A loop glutamate, hydrogen-bonded to a histidine of the antibody, marked the site studied here on inosose dehydratase from Enterobacteriaceae. The binder was an antibody Fv, its heavy and light chains each numbered sequentially. All structures and changes in binding were computed, and none was checked by measurement.

Target, possibly a single domain: MRSWSGFCLTPMTTSGLAFDTGHAFVAGVEIPRVLHKYGHRIHHLHLKDVRPQVLGRLYRENLSFNEAVRAGLFTIPGDGCIDYAPILDFVRDSDYRGWLIIEAEQDPAMAPPLATASRAYAWLAHHLSSPSSSEEYAS

Starting Fv: VH: EVQLVESGGGLVQPGGSLRLSCAASGYTFNFQYSHWVRQAPGKGLEWIGGIDLSDGDTIFSPKFKGRFTISADTSKNTAYLQMNSLRAEDTAVYYCARLWSGYPLAYWGQGTLVTVSS VL: DIQMTQSPSSLSASVGDRVTITCRASSSRPYSPVHWYQQKPGKAPKLLIYSTSYLESGVPSRFSGSRSGTDFTLTISSLQPEDFATYYCQQMYYYTTFGQGTKVEIK

Co-folded model of the target and the binder:
């Protein structure tokens, strides 16, 4: 059985890590705990989302990881089932100074790269420029 | 086809201790967390806590801090719930579960009954 | 540290009725998803709806989930005899929290 840390946390330097939200989700990782525990070491944050129907197929149909990716496992942030609130809170409310990398790994025939990247960037920019997702001012 | 099987339940006197086991089989991915949930007869589901299988870190509902501990032996794909100083109100079916944040899948065992009675 | 307040605690309905069950999250985090479980007597909970609105494999399309702010809703569009059960909502962020349950009885 492989360790989840090697699947979603990748050493970049002696002290720096890259963290992949899509790989973490597929591995069953609780993203908020990883961000709490390792956030100070993360220099690159790879932002993916996951289509849950394909993830279910990966487990039930014994797909290889690459087969699942070709079937559309990953998508842009906001288009899948990952709870992005903790990720956005980490970026906005912590001392995070690293890179945010939008990385969808989609079939370009099904997800035109320019339009898809533009939607992802707009979604991310909107959520990072807004107040926290909290509803302190509601009702 | 993931299977979770709880064992170790039974009758125990108040003040006693009991260790429950949750053996997992049939999965090809390393779930990060294993959880314990209980349900008293006729009552709702109550989360006890969970363990990060990668490093053994635990998290507990504030209600259960102090009397219960959670551990795991990943070489045996088994999680444990150690219950001490048991009281009548701890009578419940105890489930283990593998729960993922943002899930498409949640796996539950069939439960093991713990009865705390003199 | 999220509380999930589920309502109603029980209801009775006839076959064919539209049934609505609501969970209100105490958190002001509206993006956080809610999961819905069905539990029949003597059985472990069964996942119905994950991430607020996605149906688990094999779940009939009469089940649906939605949200409005911190209010999450499970709907059964046309209640069937096999839908007699207790339904729980659940949220997971740092802690895992279940609602108190809604018992659905078929007349």
């Amino acid at each position: 059985m492989r360790s989840w840390s090697g699947f979603c946390l990748t050493p970049m330097t002696t002290s720096g890590l890259a963290f992949d939200t899509g790989h973490a989700f597929v591995a069953g990782v609780e993203i908020p705990r990883v961000l709490h525990k390792y956030g100070h070491r993360i220099h690159h944050l790879h932002l993916k989302d996951v289509r849950p129907q394909v993830l279910g197929r990966l487990y039930r149909e014994n797909l290889s990881f690459n087969e699942a990716v070709r079937a559309g496992l990953f998508t842009i942030p906001g288009d899948g089932c990952i709870d992005y609130a903790p990720i956005l809170d980490f970026v906005r409310d912590s001392d995070y100074r690293g890179w945010l990398i939008i990385e969808a790994e989609q079939d370009p025939a099904m997800a035109p790269p320019l339009a898809t990247a533009s939607r992802a960037y707009a979604w991310l920019a909107h959520h990072l420029s807004s107040p926290s997702s909290s509803e302190e001012y509601a009702s | 086809e993931v299977q979770l099987v709880e064992s170790g339940g039974g009758l125990v006197q108040p003040g006693g201790s009991l260790r429950l086991s949750c053996a997992a089989s049939g999965y090809t991915f390393n779930f990060q967390y294993s959880h314990w949930v209980r349900q008293a007869p006729g009552k709702g589901l109550e989360w006890i806590g969970g363990i990060d299988l990668s490093d053994g870190d635990t998290i507990f509902s504030p209600k259960f801090k102090g009397r219960f501990t959670i551990s795991a032996d990943t070489s045996k794909n088994t999680a444990y719930l150690q219950m001490n100083s048991l009281r009548a109100e701890d009578t419940a079916v105890y489930y283990c579960a593998r729960l993922w944040s943002g899930y498409p899948l949640a796996y539950w065992g069939q439960g093991t009954l713990v009865t705390v009675s003199s | 540290d999220i509380q999930m307040t589920q309502s109603p605690s029980s209801l009775s309905a006839s076959v064919g009725d539209r049934v609505t069950i609501t969970c209100r999250a105490s958190s002001s985090r509206p993006y956080s998803p809610v999961h819905w479980y069905q539990q029949k007597p003597g059985k472990a909970p069964k996942l119905l709806i994950y991430s607020t609105s996605y149906l688990e494999s094999g779940v009939p399309s009469r089940f649906s989930g939605s949200r409005s702010g911190t209010d999450f809703t499970l709907t059964i569009s046309s209640l069937q005899p096999e839908d007699f059960a207790t339904y729980y909502c659940q949220q997971m962020y740092y802690y895992t929290t279940f609602g108190q349950g809604t018992k659905v009885e078929i007349k």

That glutamate, target E30, met heavy H35, while heavy D55 and D57 paired with target K37. The light chain lay across target C81 to D89. A script chose the mutations, and each mutant was compared with the reference, the best design up to that point.

## Light P30L

Light P30, in CDR-L1, only grazed target S133. Replacing it with leucine was predicted to weaken binding, and the mutant was dropped. No reliable pose emerged, so any role for proline in shaping the loop remained conjecture.

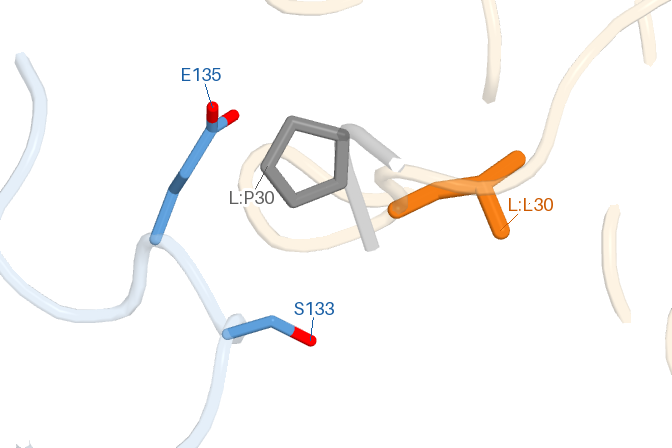
Light P30L near target S133 and E135, with the old side chain gray, the new one orange and target residues blue. Each close-up shows one of several predicted models, with close polar atoms joined by dashes; the text goes by what most predictions agree on, which may be fewer bonds.

## Light P33S

Further along CDR-L1, light P33 rested against target D83. The serine mutant came out ahead in the prediction and became the reference. Serine kept the packing and added a hydrogen bond to D83, although light Y31 left target A85. A carboxylate probably suited serine better than proline, which cannot donate a hydrogen bond.

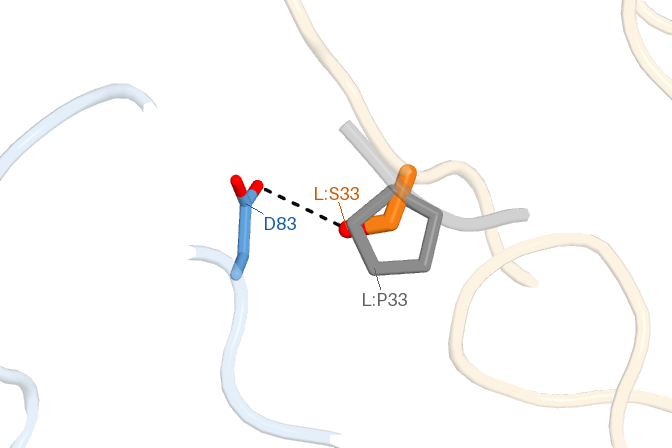
Light P33S beside target D83.

## Heavy S101E, light S51M and light Y94T

Heavy S101, in CDR-H3, brushed target F25, and light S51, in CDR-L2, hydrogen-bonded to the backbone of target C81. Light Y94, in CDR-L3, lay against target R33 and H36, its backbone bonded to R33. Together the mutations were predicted to diminish binding greatly and were discarded. The complex could not be modelled confidently. Losing the serine hydroxyl or the tyrosine ring may have mattered, but no mutation could be singled out.

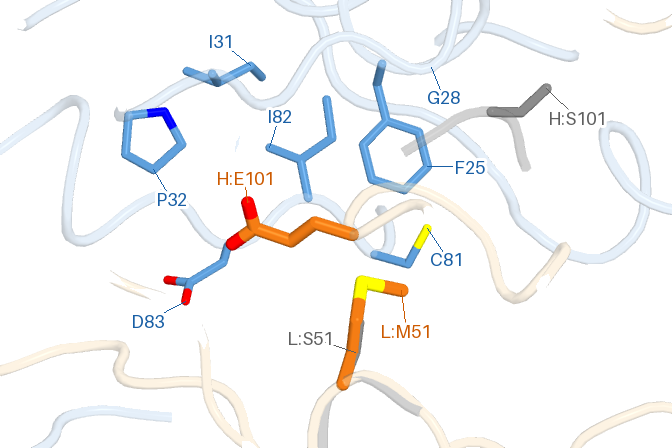
Heavy S101E and light S51M among target F25, G28, C81 and D83.

## Heavy S54D

Heavy S54, in CDR-H2, packed and hydrogen-bonded with target W4. Aspartate left predicted binding essentially unchanged, so serine stayed. The new residue kept both interactions and formed a salt bridge with target R2, while light P30 lost contact with target Y137. An ion pair so near the target's terminus may have been too mobile to add much.

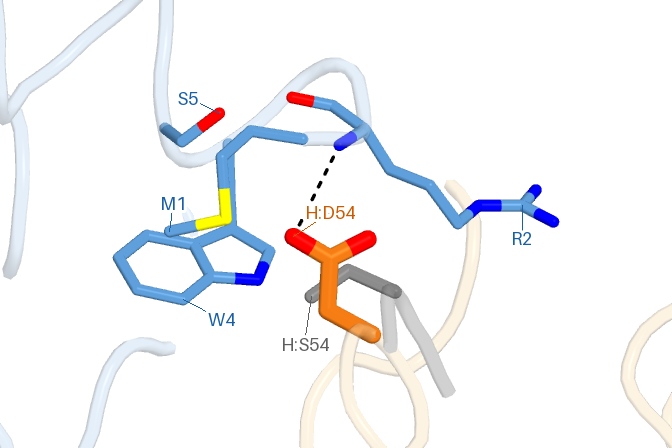
Heavy S54D with target R2, W4 and S5.

## Heavy D52Y

Heavy D52, also in CDR-H2, made only marginal contact with target W4 and K37. The tyrosine mutant fell behind in the prediction and was set aside. Tyrosine packed against W4 and bonded to its backbone, but the pose shifted and heavy D55 lost its salt bridge to K37. Replacing an acid near that lysine with a bulky ring probably cost more than the new contacts returned.

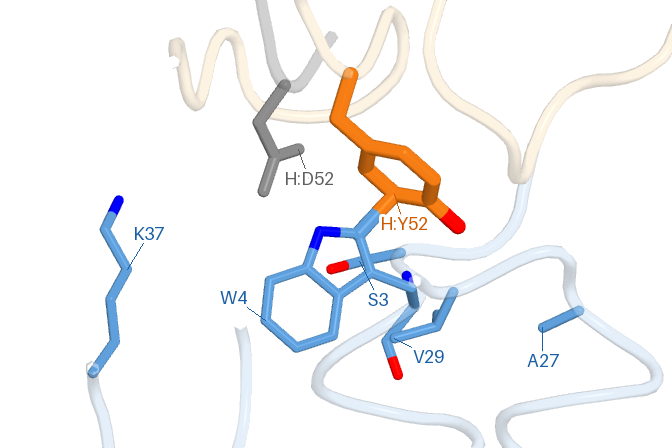
Heavy D52Y near target W4, V29 and K37.

## Light Y50F

The framework residue light Y50 lay against target P52. Phenylalanine was predicted to strengthen binding and was carried forward. The ring still met P52; elsewhere, heavy D57 gained packing with target K37, and heavy F29 and light P30 lost contacts. The hydroxyl seemed dispensable beside a nonpolar proline, though the contacts did not clearly explain the gain.

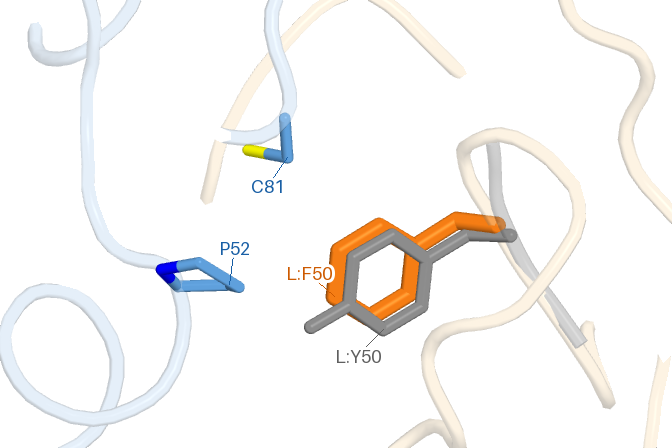
Light Y50F beside target P52 and C81.

## Heavy L99H

Heavy L99, in CDR-H3, had no persistent contact with the target. With histidine there, binding was predicted to weaken, and leucine was retained. Histidine packed and hydrogen-bonded with target E30, and heavy Y33 gained contacts, but heavy D57 no longer packed against target K37. Partly burying a polar ring may have cost more than its bond supplied.

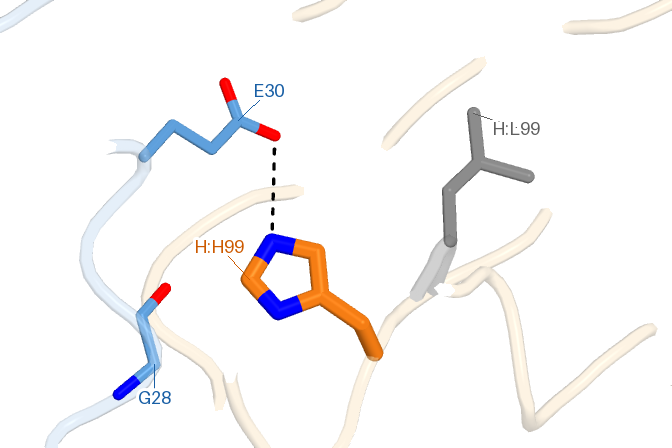
Heavy L99H near target G28 and E30.

## Light S51N

Light S51 packed against target C81 and bonded to its backbone. Asparagine came out behind in the prediction, leaving the reference unchanged. The backbone bond survived and light S33 bonded to target D83, but the packing on C81 disappeared, as did that of heavy D57 on target K37. The larger amide perhaps fitted less snugly in this pose.

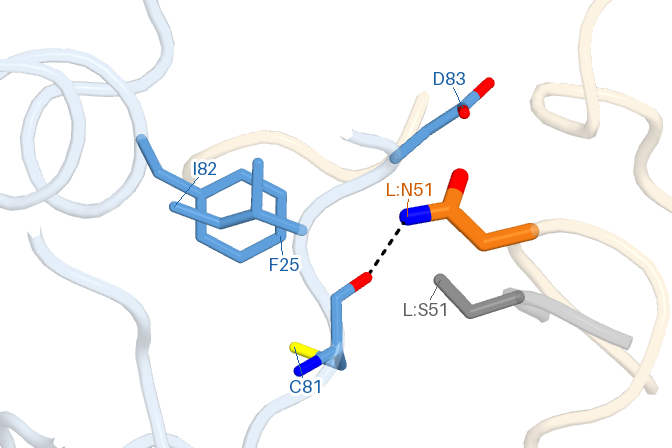
Light S51N with target F25, C81 and D83.

## Heavy S101K, light S51N and light E56L

In the reference, heavy S101 bonded to the backbone of target G28, light S51 still engaged target C81, and light E56, in CDR-L2, had no lasting contact. The combination was predicted to boost binding, and all three mutations entered the reference.

In a shifted pose, heavy K101 packed against target W4, V26 and L58, light N51 kept the bond to C81, and light L56 skimmed target Y59. Heavy W100 reached L58, and light S32 and S33 bonded to target D83, while light Y31 and F50 lost contacts. Because S51N alone had been unfavorable, the gain presumably came from the other mutations or from their joint effect on the pose.

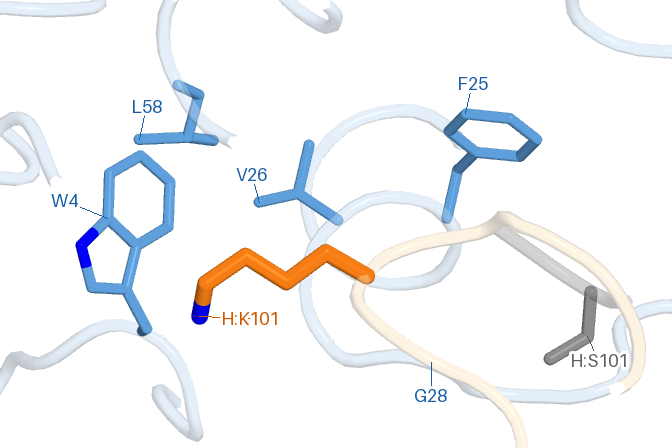
Heavy S101K among target W4, V26, G28 and L58.

## Light T96W

Light T96, in CDR-L3, lightly touched target R33. Tryptophan was predicted to diminish binding and was not kept. It packed and hydrogen-bonded with target E30, but the salt bridge from heavy D55 to target K37 was lost. The large ring may have disturbed the seating of the neighboring heavy chain.

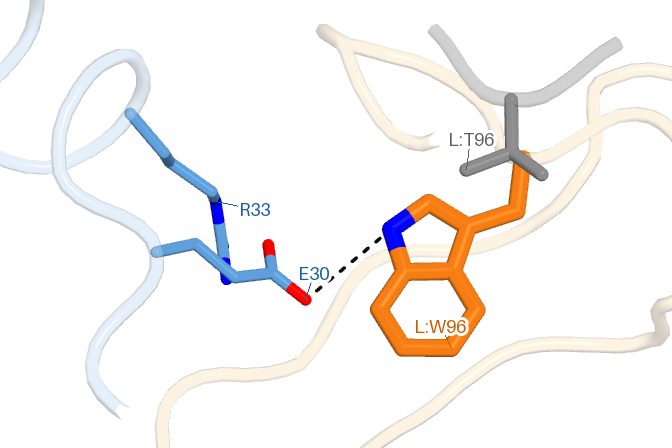
Light T96W near target E30 and R33.

## Light S28H

Light S28, in CDR-L1, made no regular contact with the target. The histidine mutant came out level in the prediction, and the reference stood. Histidine found no partner either, which probably explained the indifference.

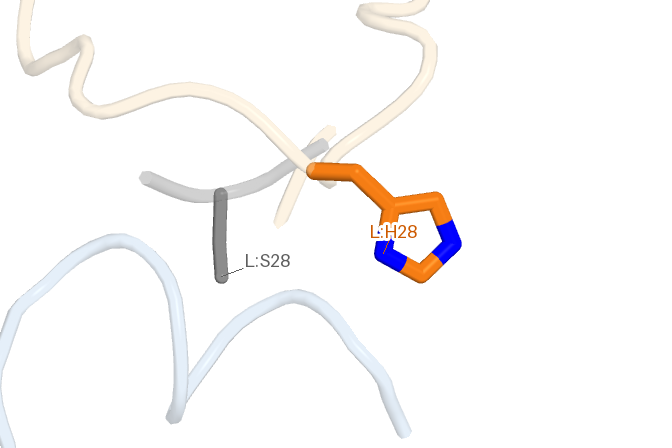
Light S28H, with no target residue close enough to be drawn.

## Heavy Y33D, light S28Q and light N51M

Heavy Y33, in CDR-H1, covered target V29 and E30, light S28 was free, and light N51 bonded to the backbone of target C81. This mutant finished far behind in the prediction and was rejected.

Heavy D33 formed a salt bridge with target R33, light Q28 reached target S133 and Y137, and light M51 packed against target F25. However, the bonds from heavy H35 to E30 and from light S33 to target D83 were lost. Exchanging a ring for an acid beside E30 was a plausible cause, though it was not tested alone.

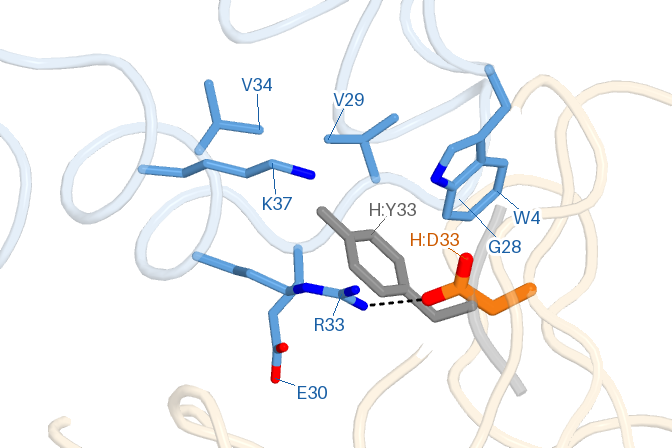
Heavy Y33D near target V29, E30 and R33.

## Heavy G102V, light F50L and light T96E

Heavy G102, in CDR-H3, shared a backbone hydrogen bond with target F25. Light F50 now rested on target C81, and light T96 grazed target R33. Predicted binding weakened sharply with these mutations, and none was kept. No dependable pose was obtained. Valine might have hindered the close backbone approach that glycine allowed, but either light-chain mutation could also have been responsible.

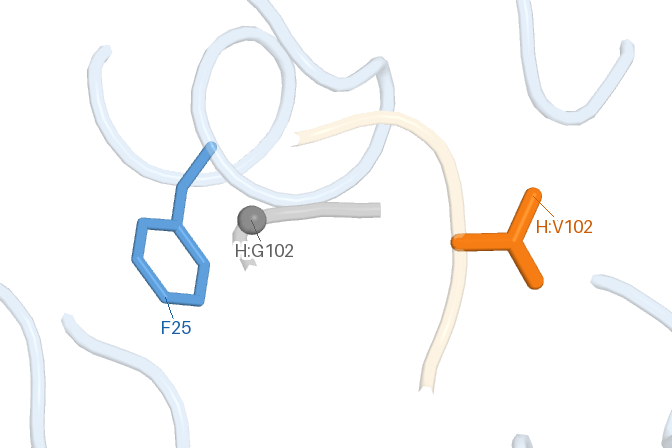
Heavy G102V beside target F25.

## Heavy K101A

Heavy K101 lay against target W4, V26 and L58. Shortening it to alanine made no appreciable difference to predicted binding, and lysine remained. Alanine kept the V26 contact, and heavy W100 gained packing with target L55. Neither the charge nor the length of lysine therefore seemed essential.

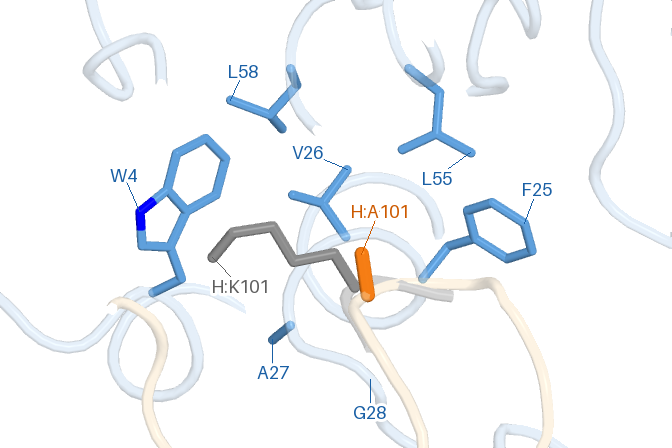
Heavy K101A among target W4, V26, L55 and L58.

## What the predictions favored

The best design carried heavy S101K and light P33S, Y50F, S51N and E56L. It came out far ahead of the starting Fv in the prediction, with a moderately confident interface.

Its sequence: VH: EVQLVESGGGLVQPGGSLRLSCAASGYTFNFQYSHWVRQAPGKGLEWIGGIDLSDGDTIFSPKFKGRFTISADTSKNTAYLQMNSLRAEDTAVYYCARLWKGYPLAYWGQGTLVTVSS VL: DIQMTQSPSSLSASVGDRVTITCRASSSRPYSSVHWYQQKPGKAPKLLIFNTSYLLSGVPSRFSGSRSGTDFTLTISSLQPEDFATYYCQQMYYYTTFGQGTKVEIK

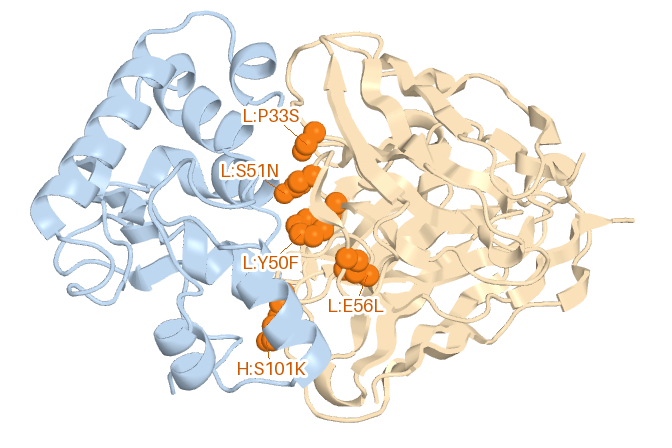
The final complex, with the target pale blue, the binder pale orange and side chains that differ from the start as orange spheres.

On the light chain, the predictions favored a small hydrogen-bond donor at 33 for target D83 and phenylalanine at 50 near target C81 and P52. The better models had a polar residue at light 51 bonded to the C81 backbone, with asparagine succeeding only in combination.

On the heavy chain, they kept Y33 and H35 at target E30, the acids D52 and D55 at target K37, and G102 against the backbone of target F25. The rings of heavy W100 and Y103 covered target L55, L58 and Y59, while heavy 101 accepted lysine or alanine.

The predictions disfavored leucine at light 30, tyrosine at heavy 52, and new rings reaching for target E30 from heavy 99 or light 96. Added hydrogen bonds and salt bridges brought no predicted benefit where they came at the expense of contacts with target E30 or K37.